Reading the interface between a minibinder and a bacterial DUF1127 protein

A tryptophan, set just after a cluster of arginines, marks the largely helical site on our target, a bacterial DUF1127 domain-containing protein. Against it lies a 91-residue helical minibinder. Every structure and outcome here is computed, with a structure prediction model rather than an experiment deciding each verdict.

Target sequence: MPRPRLGLRPMTAAERQARRRAKLRRNAPAAASAPRSLPRPRRWAIAVAMLLALQDEYRTWLDNLPEGLEDSSTAEKLRAITELDLEELSAIDPPRGYGRD

Starting binder: MSKKEESEKLEKEIDEEIEIFVEVFFELNELIIEFIKSSPNKKGGKDDDKTTEALIKFFRRNIRIAYKLGADSEKAEKFLKKLEKIIEKNN

Backbone model:
Amino acid sequence: MPRPRLGLRPMTAAERQARRRAKLRRNAPAAASAPRSLPRPRRWAIAVAMLLALQDEYRTWLDNLPEGLEDSSTAEKLRAITELDLEELSAIDPPRGYGRD
Amino acid sequence: MSKKEESEKLEKEIDEEIEIFVEVFFELNELIIEFIKSSPNKKGGKDDDKTTEALIKFFRRNIRIAYKLGADSEKAEKFLKKLEKIIEKNN
């Protein structure tokens, strides 16, 4: 079994903020064109890696939730995320069939 | 120093983190939709057909979780409707 306590410090607040800014930049129309110079298979791999990292962080949060929050809607969201089979997704190689990419 | 206030702060922080997950998840889903759209036109690749089926199976399994996580998001609703149409079209 993995060591859930080691995940208590995988990401600082500054690192989480940097991830938010990078994600917001992807959603912005003007920034999307410039940052999207990366090939789509590369963006696929980056997104999967980010989802896996977030899932690990959320497992740690779920393990450390105060007892009074175990039945909260927030706890149910964390459980739903940690139950996703992202391992199945990561086993699919980034596709190369994106037209001429 | 209310327990209720402390719990509301923690839930708000966690919900904000979950929004990051949801946004990255939908970014990946857009890439997958683009792949699926290109696959039917290429028809000659059987490996692409298997990849497409695996992706559709993943989405069907996880679509309820994604919708639940972004239920109040217009973006999530639009994505789920696109995905349902693609799934219906591709079997």

All substitutions are in the binder. Each variant is built on, and compared with, the template, meaning the best design so far.

1. What does Val24Thr do to binding? Prediction: Nothing. On binder helix 1, valine packs against the target's Ala47, Met50 and Leu51. Threonine, similar in size but more polar, keeps only Leu51, and binder Leu28 loses the target's Leu89. These losses seem tolerable, and the template stays.

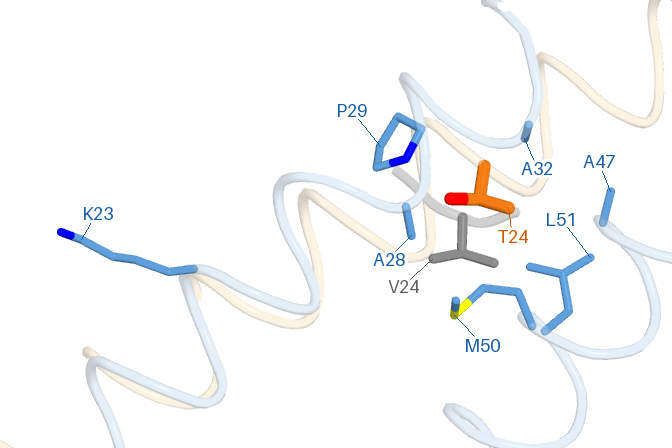
Val24Thr near target Ala47, Met50 and Leu51, with the old side chain gray, the new one orange and target residues blue. These views use one predicted model apiece and draw its polar contacts as dashes; a bond that most other predictions lack is treated as absent in the text.

2. Does the Asn62Tyr variant hold onto the target as well as before? Prediction: Yes, about as well. Both side chains pack against the target's Leu84 from helix 2. Binder Phe58 picks up the target's Leu86, but the larger ring itself finds no new partner. We keep asparagine.

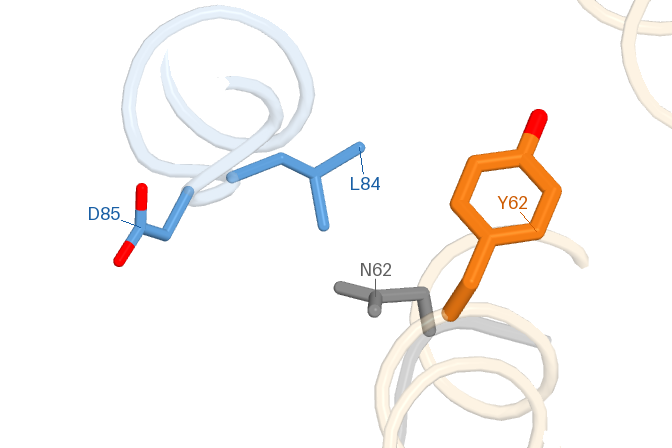
Asn62Tyr beside target Leu84 and Asp85.

3. Would we regret ordering Lys57Arg? Prediction: Not really; binding is unchanged. This helix 2 lysine has no lasting target contact, whereas arginine forms a salt bridge with the target's Glu88. Exposed ion pairs compete with water, which may explain the lack of benefit. The template stands.

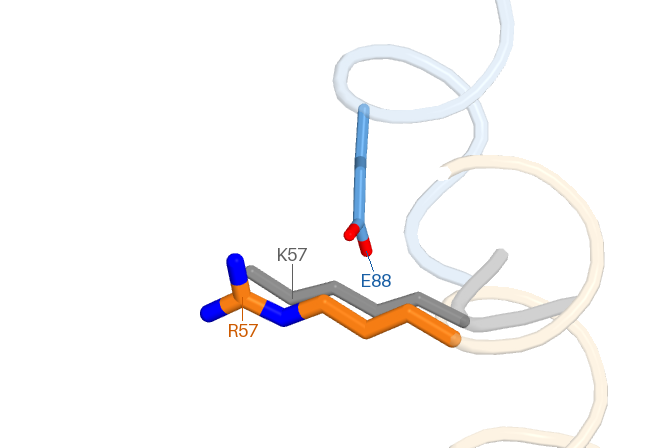
Lys57Arg and target Glu88, with the old binder laid onto the new pose.

4. Is Lys75Glu an upgrade or a downgrade for binding? Prediction: An upgrade. Neither residue steadily touches the target from this helix 3 position. Elsewhere, binder Asp15 gains packing against the target's Thr74, and binder Phe25 against its Leu84. The charge reversal might suit an arginine-rich target, though no direct contact shows this. This variant becomes the template.

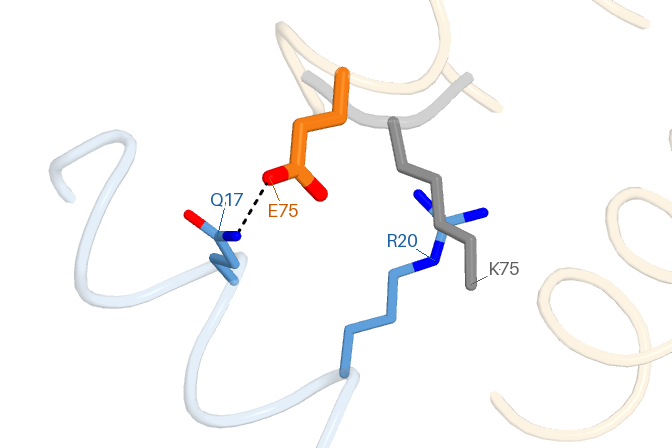
Lys75Glu with target Gln17 and Arg20, the old binder overlaid on the new pose.

5. How does Glu30Asp affect the bound state? Prediction: It is destabilised. Neither acid makes a steady target contact. Farther along helix 1, binder Ser7 gains the target's Leu69, but binder Glu11 and Asp15 lose a hydrogen bond and packing, respectively, with its Thr74. Aspartate is a poorer helix former and may unsettle this helix. Glutamate stays.

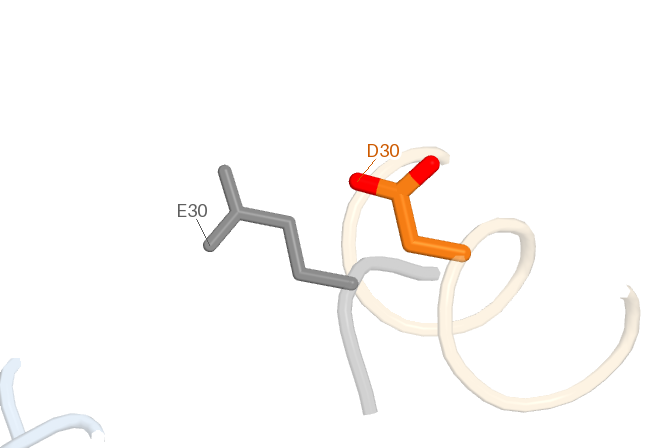
Glu30Asp, with no target residue near enough to draw.

6. What, is the binding consequence of Phe26Tyr + Lys57Arg? Prediction: Decline. Position 26, on helix 1, stays off the target, while Arg57 pairs with the target's Glu88. Despite new contacts elsewhere, the Asp15 and Phe25 packing gained in variant 4 disappears. Lys57Arg was harmless on the earlier template, so suspicion falls on the tyrosine, without proof. Neither is kept.

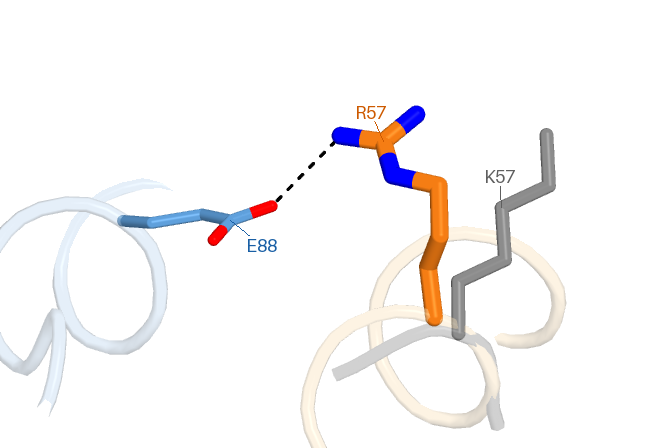
The Lys57Arg substitution of this pair, with target Glu88.

7. Does Leu31Lys grip the target as well as the template does? Prediction: No, far less well. On helix 1, leucine packs against the target's Arg40, Arg43 and Trp44, and makes a backbone hydrogen bond with its Tyr98. Lysine retains only Arg43, placing positive charge beside positive charge, and binder Phe35 loses Tyr98 too. Repulsion is a likely cause, and leucine remains.

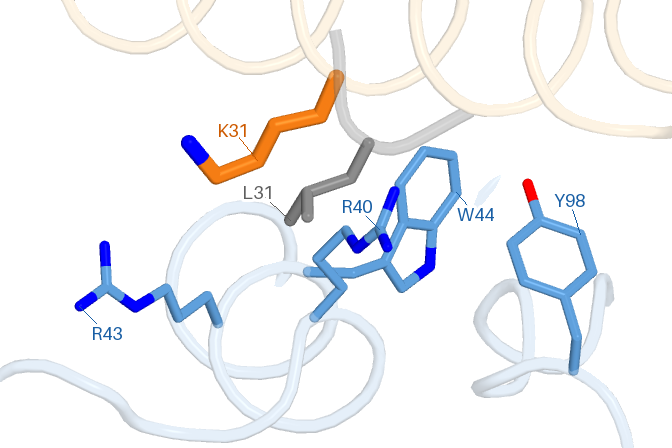
Leu31Lys among target Arg40, Arg43, Trp44 and Tyr98.

8. Is Lys3Leu + Ser7Pro an order we would regret? Prediction: Not really; binding stays level. Position 3 makes no steady contact either way, and proline, like serine, only grazes the target's Leu69. Proline often disrupts helices, but so near the start of helix 1 it may disturb little. The template is unchanged.

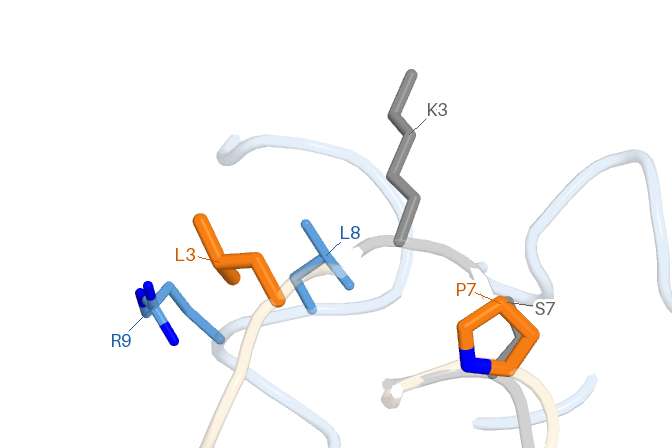
Lys3Leu + Ser7Pro with target Leu8 and Arg9, the old binder overlaid on the new pose.

9. Upgrade or downgrade: which is Leu31Gly? Prediction: Neither; a sideways move. Glycine gives up leucine's contacts and merely brushes the target's Tyr98. The pose shifts: binder Glu34 loses its salt bridge to the target's Arg40, while binder Glu23, Phe35 and Thr51 find target Arg20, Arg96 and Pro95, respectively. These may compensate, suggesting that lysine's trouble was more its charge than the missing leucine. We retain Leu31.

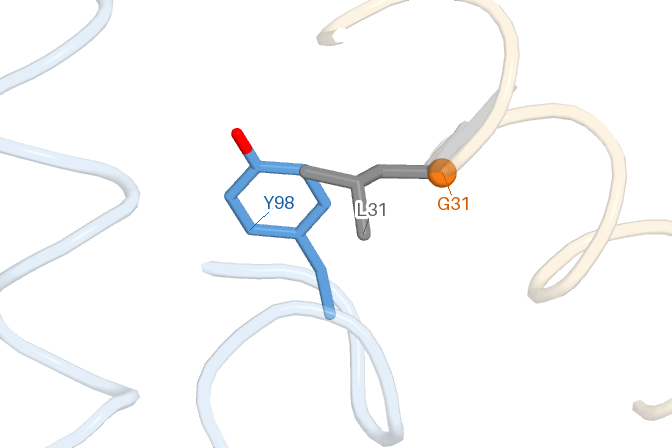
Leu31Gly and target Tyr98, with the old binder laid onto the new pose.

10. What is the impact of Glu16Val + Glu74Gln on the bound state? Prediction: It is essentially unaltered. Neither glutamate has a steady target partner. Valine, on helix 1, just reaches the target's Lys23, while glutamine, on helix 3, stays clear. Binder Asp15 loses its packing on the target's Thr74, evidently at little cost. Neither substitution goes forward.

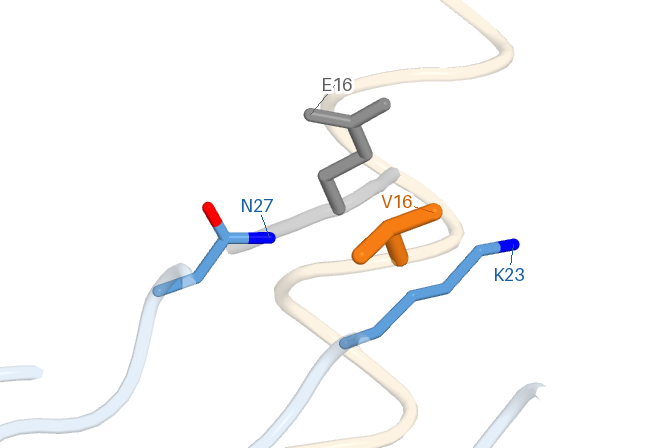
Glu16Val near target Lys23 and Asn27.

11. Which word describes binding after Leu28Tyr? Prediction: Decline, and a steep one. On helix 1, leucine nestles against the target's Trp44, Ala47 and Val48. Tyrosine keeps these and adds Leu51 and Leu89, but touching more need not mean fitting better. Its bulky ring and polar hydroxyl may suit this hydrophobic patch poorly. Leucine stays.

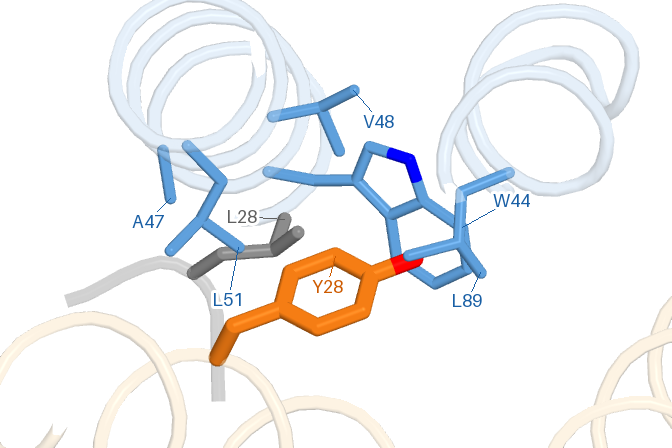
Leu28Tyr against target Trp44, Ala47, Val48, Leu51 and Leu89.

12. Does Lys57Arg alone, now in the Glu75 template, hold on as well as before? Prediction: Yes, just as well. This time arginine, like lysine, has no steady target partner. The salt bridge to the target's Glu88 is apparently not dependable, and the template stands.

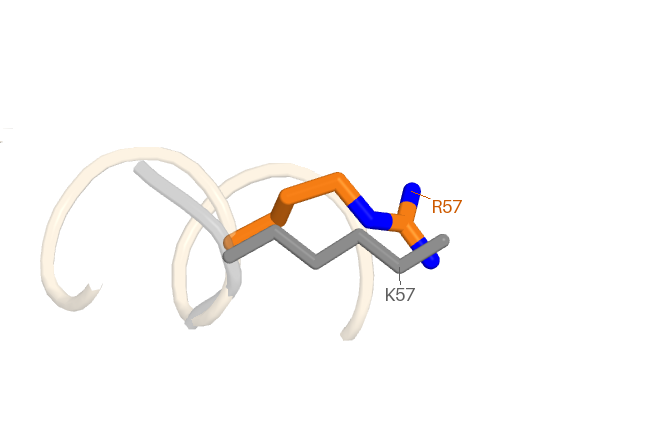
Lys57Arg, with the old binder overlaid on the new pose and no target residue close enough to show.

13. Would Glu19Ala be a regrettable order? Prediction: Not really; binding holds steady. Neither side chain engages the target from this helix 1 position. Binder Glu27 gains a salt bridge with the target's Arg43, another ion pair with no evident benefit. We leave the template alone.

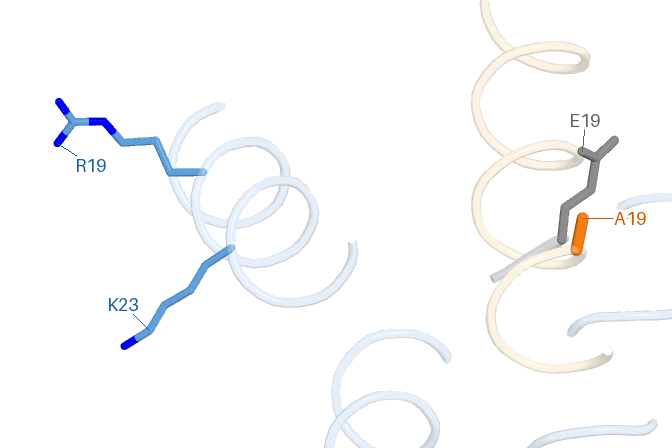
Glu19Ala near target Arg19 and Lys23.

14. For binding, is Glu23Thr a step up or down? Prediction: Neither; it is a step sideways. Basic target residues lie near this part of helix 1, but neither glutamate nor threonine contacts them steadily, so there seems little to lose. The substitution is not adopted.

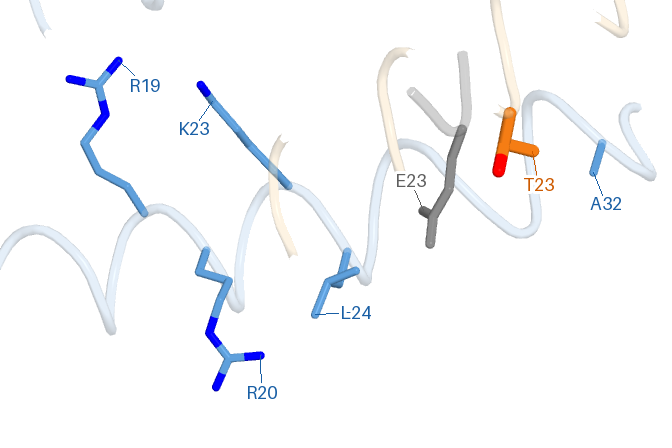
Glu23Thr near target Arg19, Arg20 and Lys23.

15. How would we characterise the bound state with Asn29Ser + Lys57Arg? Prediction: It is stabilised. Position 29, on helix 1, has no steady target contact before or after, while Arg57 again pairs with the target's Glu88. Arginine alone was neutral, so serine may help indirectly, but it is never tested alone. Both enter the template.

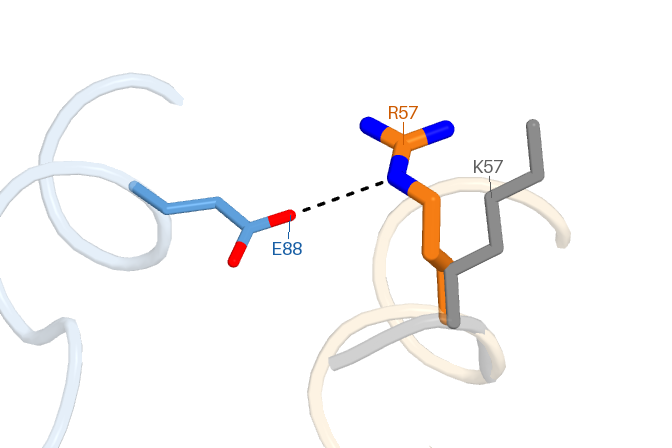
Lys57Arg from this pair, with target Glu88 and the old binder laid onto the new pose.

16. What follows for binding from Glu17Ser? Prediction: Improvement. On helix 1, glutamate packs against the target's Arg21, Tyr58 and Trp61 and forms a salt bridge with its Arg25. Serine gives up the arginines, keeps both rings and the backbone hydrogen bond with Tyr58, and adds another hydrogen bond to that tyrosine. Binder Ile18 also gains a backbone hydrogen bond with it. A small hydroxyl side chain seems to seat the tyrosine better. This is the new template.

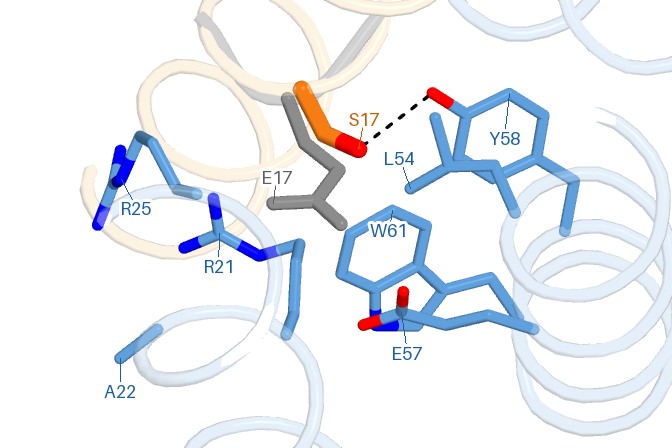
Glu17Ser with target Arg21, Arg25, Tyr58 and Trp61.

17. Does Phe26Tyr + Phe35Met keep its hold on the target? Prediction: No, it holds on far less well. Position 26 again stays off the target. Late in helix 1, Phe35 packs against the target's Pro95 and Tyr98; flexible methionine moves to its Arg40 and Pro94, and binder Leu31 loses its hydrogen bond with Tyr98. Lost aromatic packing is a plausible cause, but Phe26Tyr was also in variant 6, so blame remains unassigned. Both are dropped.

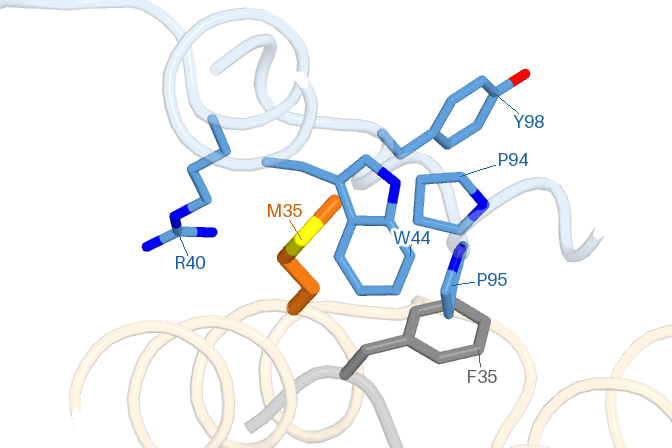
Phe35Met with target Arg40, Pro94, Pro95 and Tyr98.

18. Would we regret ordering Glu34Ser + Ser38Phe? Prediction: Probably; binding gets worse. Near the end of helix 1, Ser34 gives up glutamate's salt bridge with the target's Arg40 and only skims its Tyr98. Phe38 loses serine's faint touch on that tyrosine and finds no partner. Either substitution could be responsible, and neither is kept.

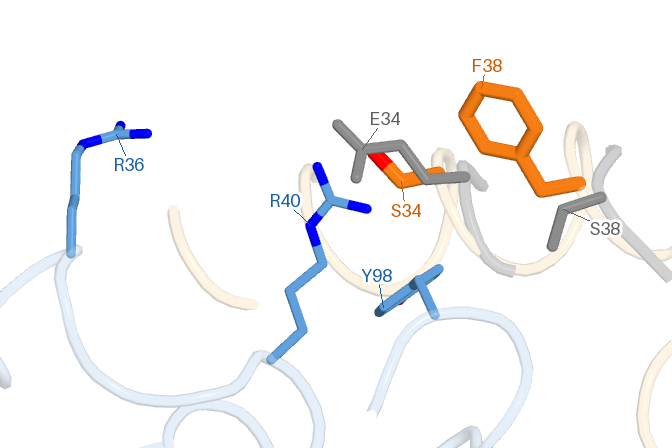
Glu34Ser + Ser38Phe near target Arg36, Arg40 and Tyr98.

The best design overall is variant 16, carrying Glu17Ser + Asn29Ser + Lys57Arg + Lys75Glu. It is predicted to bind far better than the start, with a confidently modelled interface.

Final binder: MSKKEESEKLEKEIDESIEIFVEVFFELSELIIEFIKSSPNKKGGKDDDKTTEALIRFFRRNIRIAYKLGADSEEAEKFLKKLEKIIEKNN

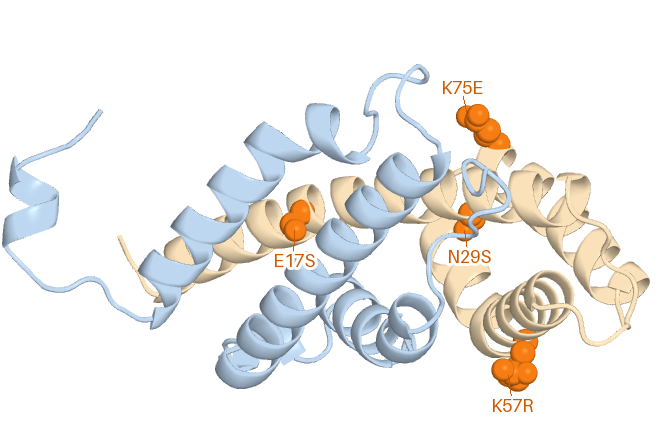
The final complex, with the target pale blue, the binder pale orange and side chains that differ from the start as orange spheres.

What does this target want? The predictions favor a hydrophobic stripe along binder helix 1: Ile14 and Ile18 against the target's Leu78, Phe21 and Phe25 against its Leu51 and Leu84, and leucine at 28 beside its Trp44. From helix 2, binder Leu55, Phe58 and Ile65 cover target Ile92, Leu89 and Leu84. Apart from Leu28, these are inferred from contacts and never varied.

Around that stripe, the predictions favor serine at binder position 17 for the target's Tyr58, Glu11 and Asp15 for its Thr74, and, less certainly, an acid at 34 for its Arg40 and an aromatic ring at 35 for its Pro95 and Tyr98. Away from the core, they favor Glu75 and the pairing of Ser29 with Arg57. They argue against positive charge at 31, tyrosine at 28, aspartate at 30 and possibly tyrosine at 26, and against assuming that an extra contact or salt bridge is a gain.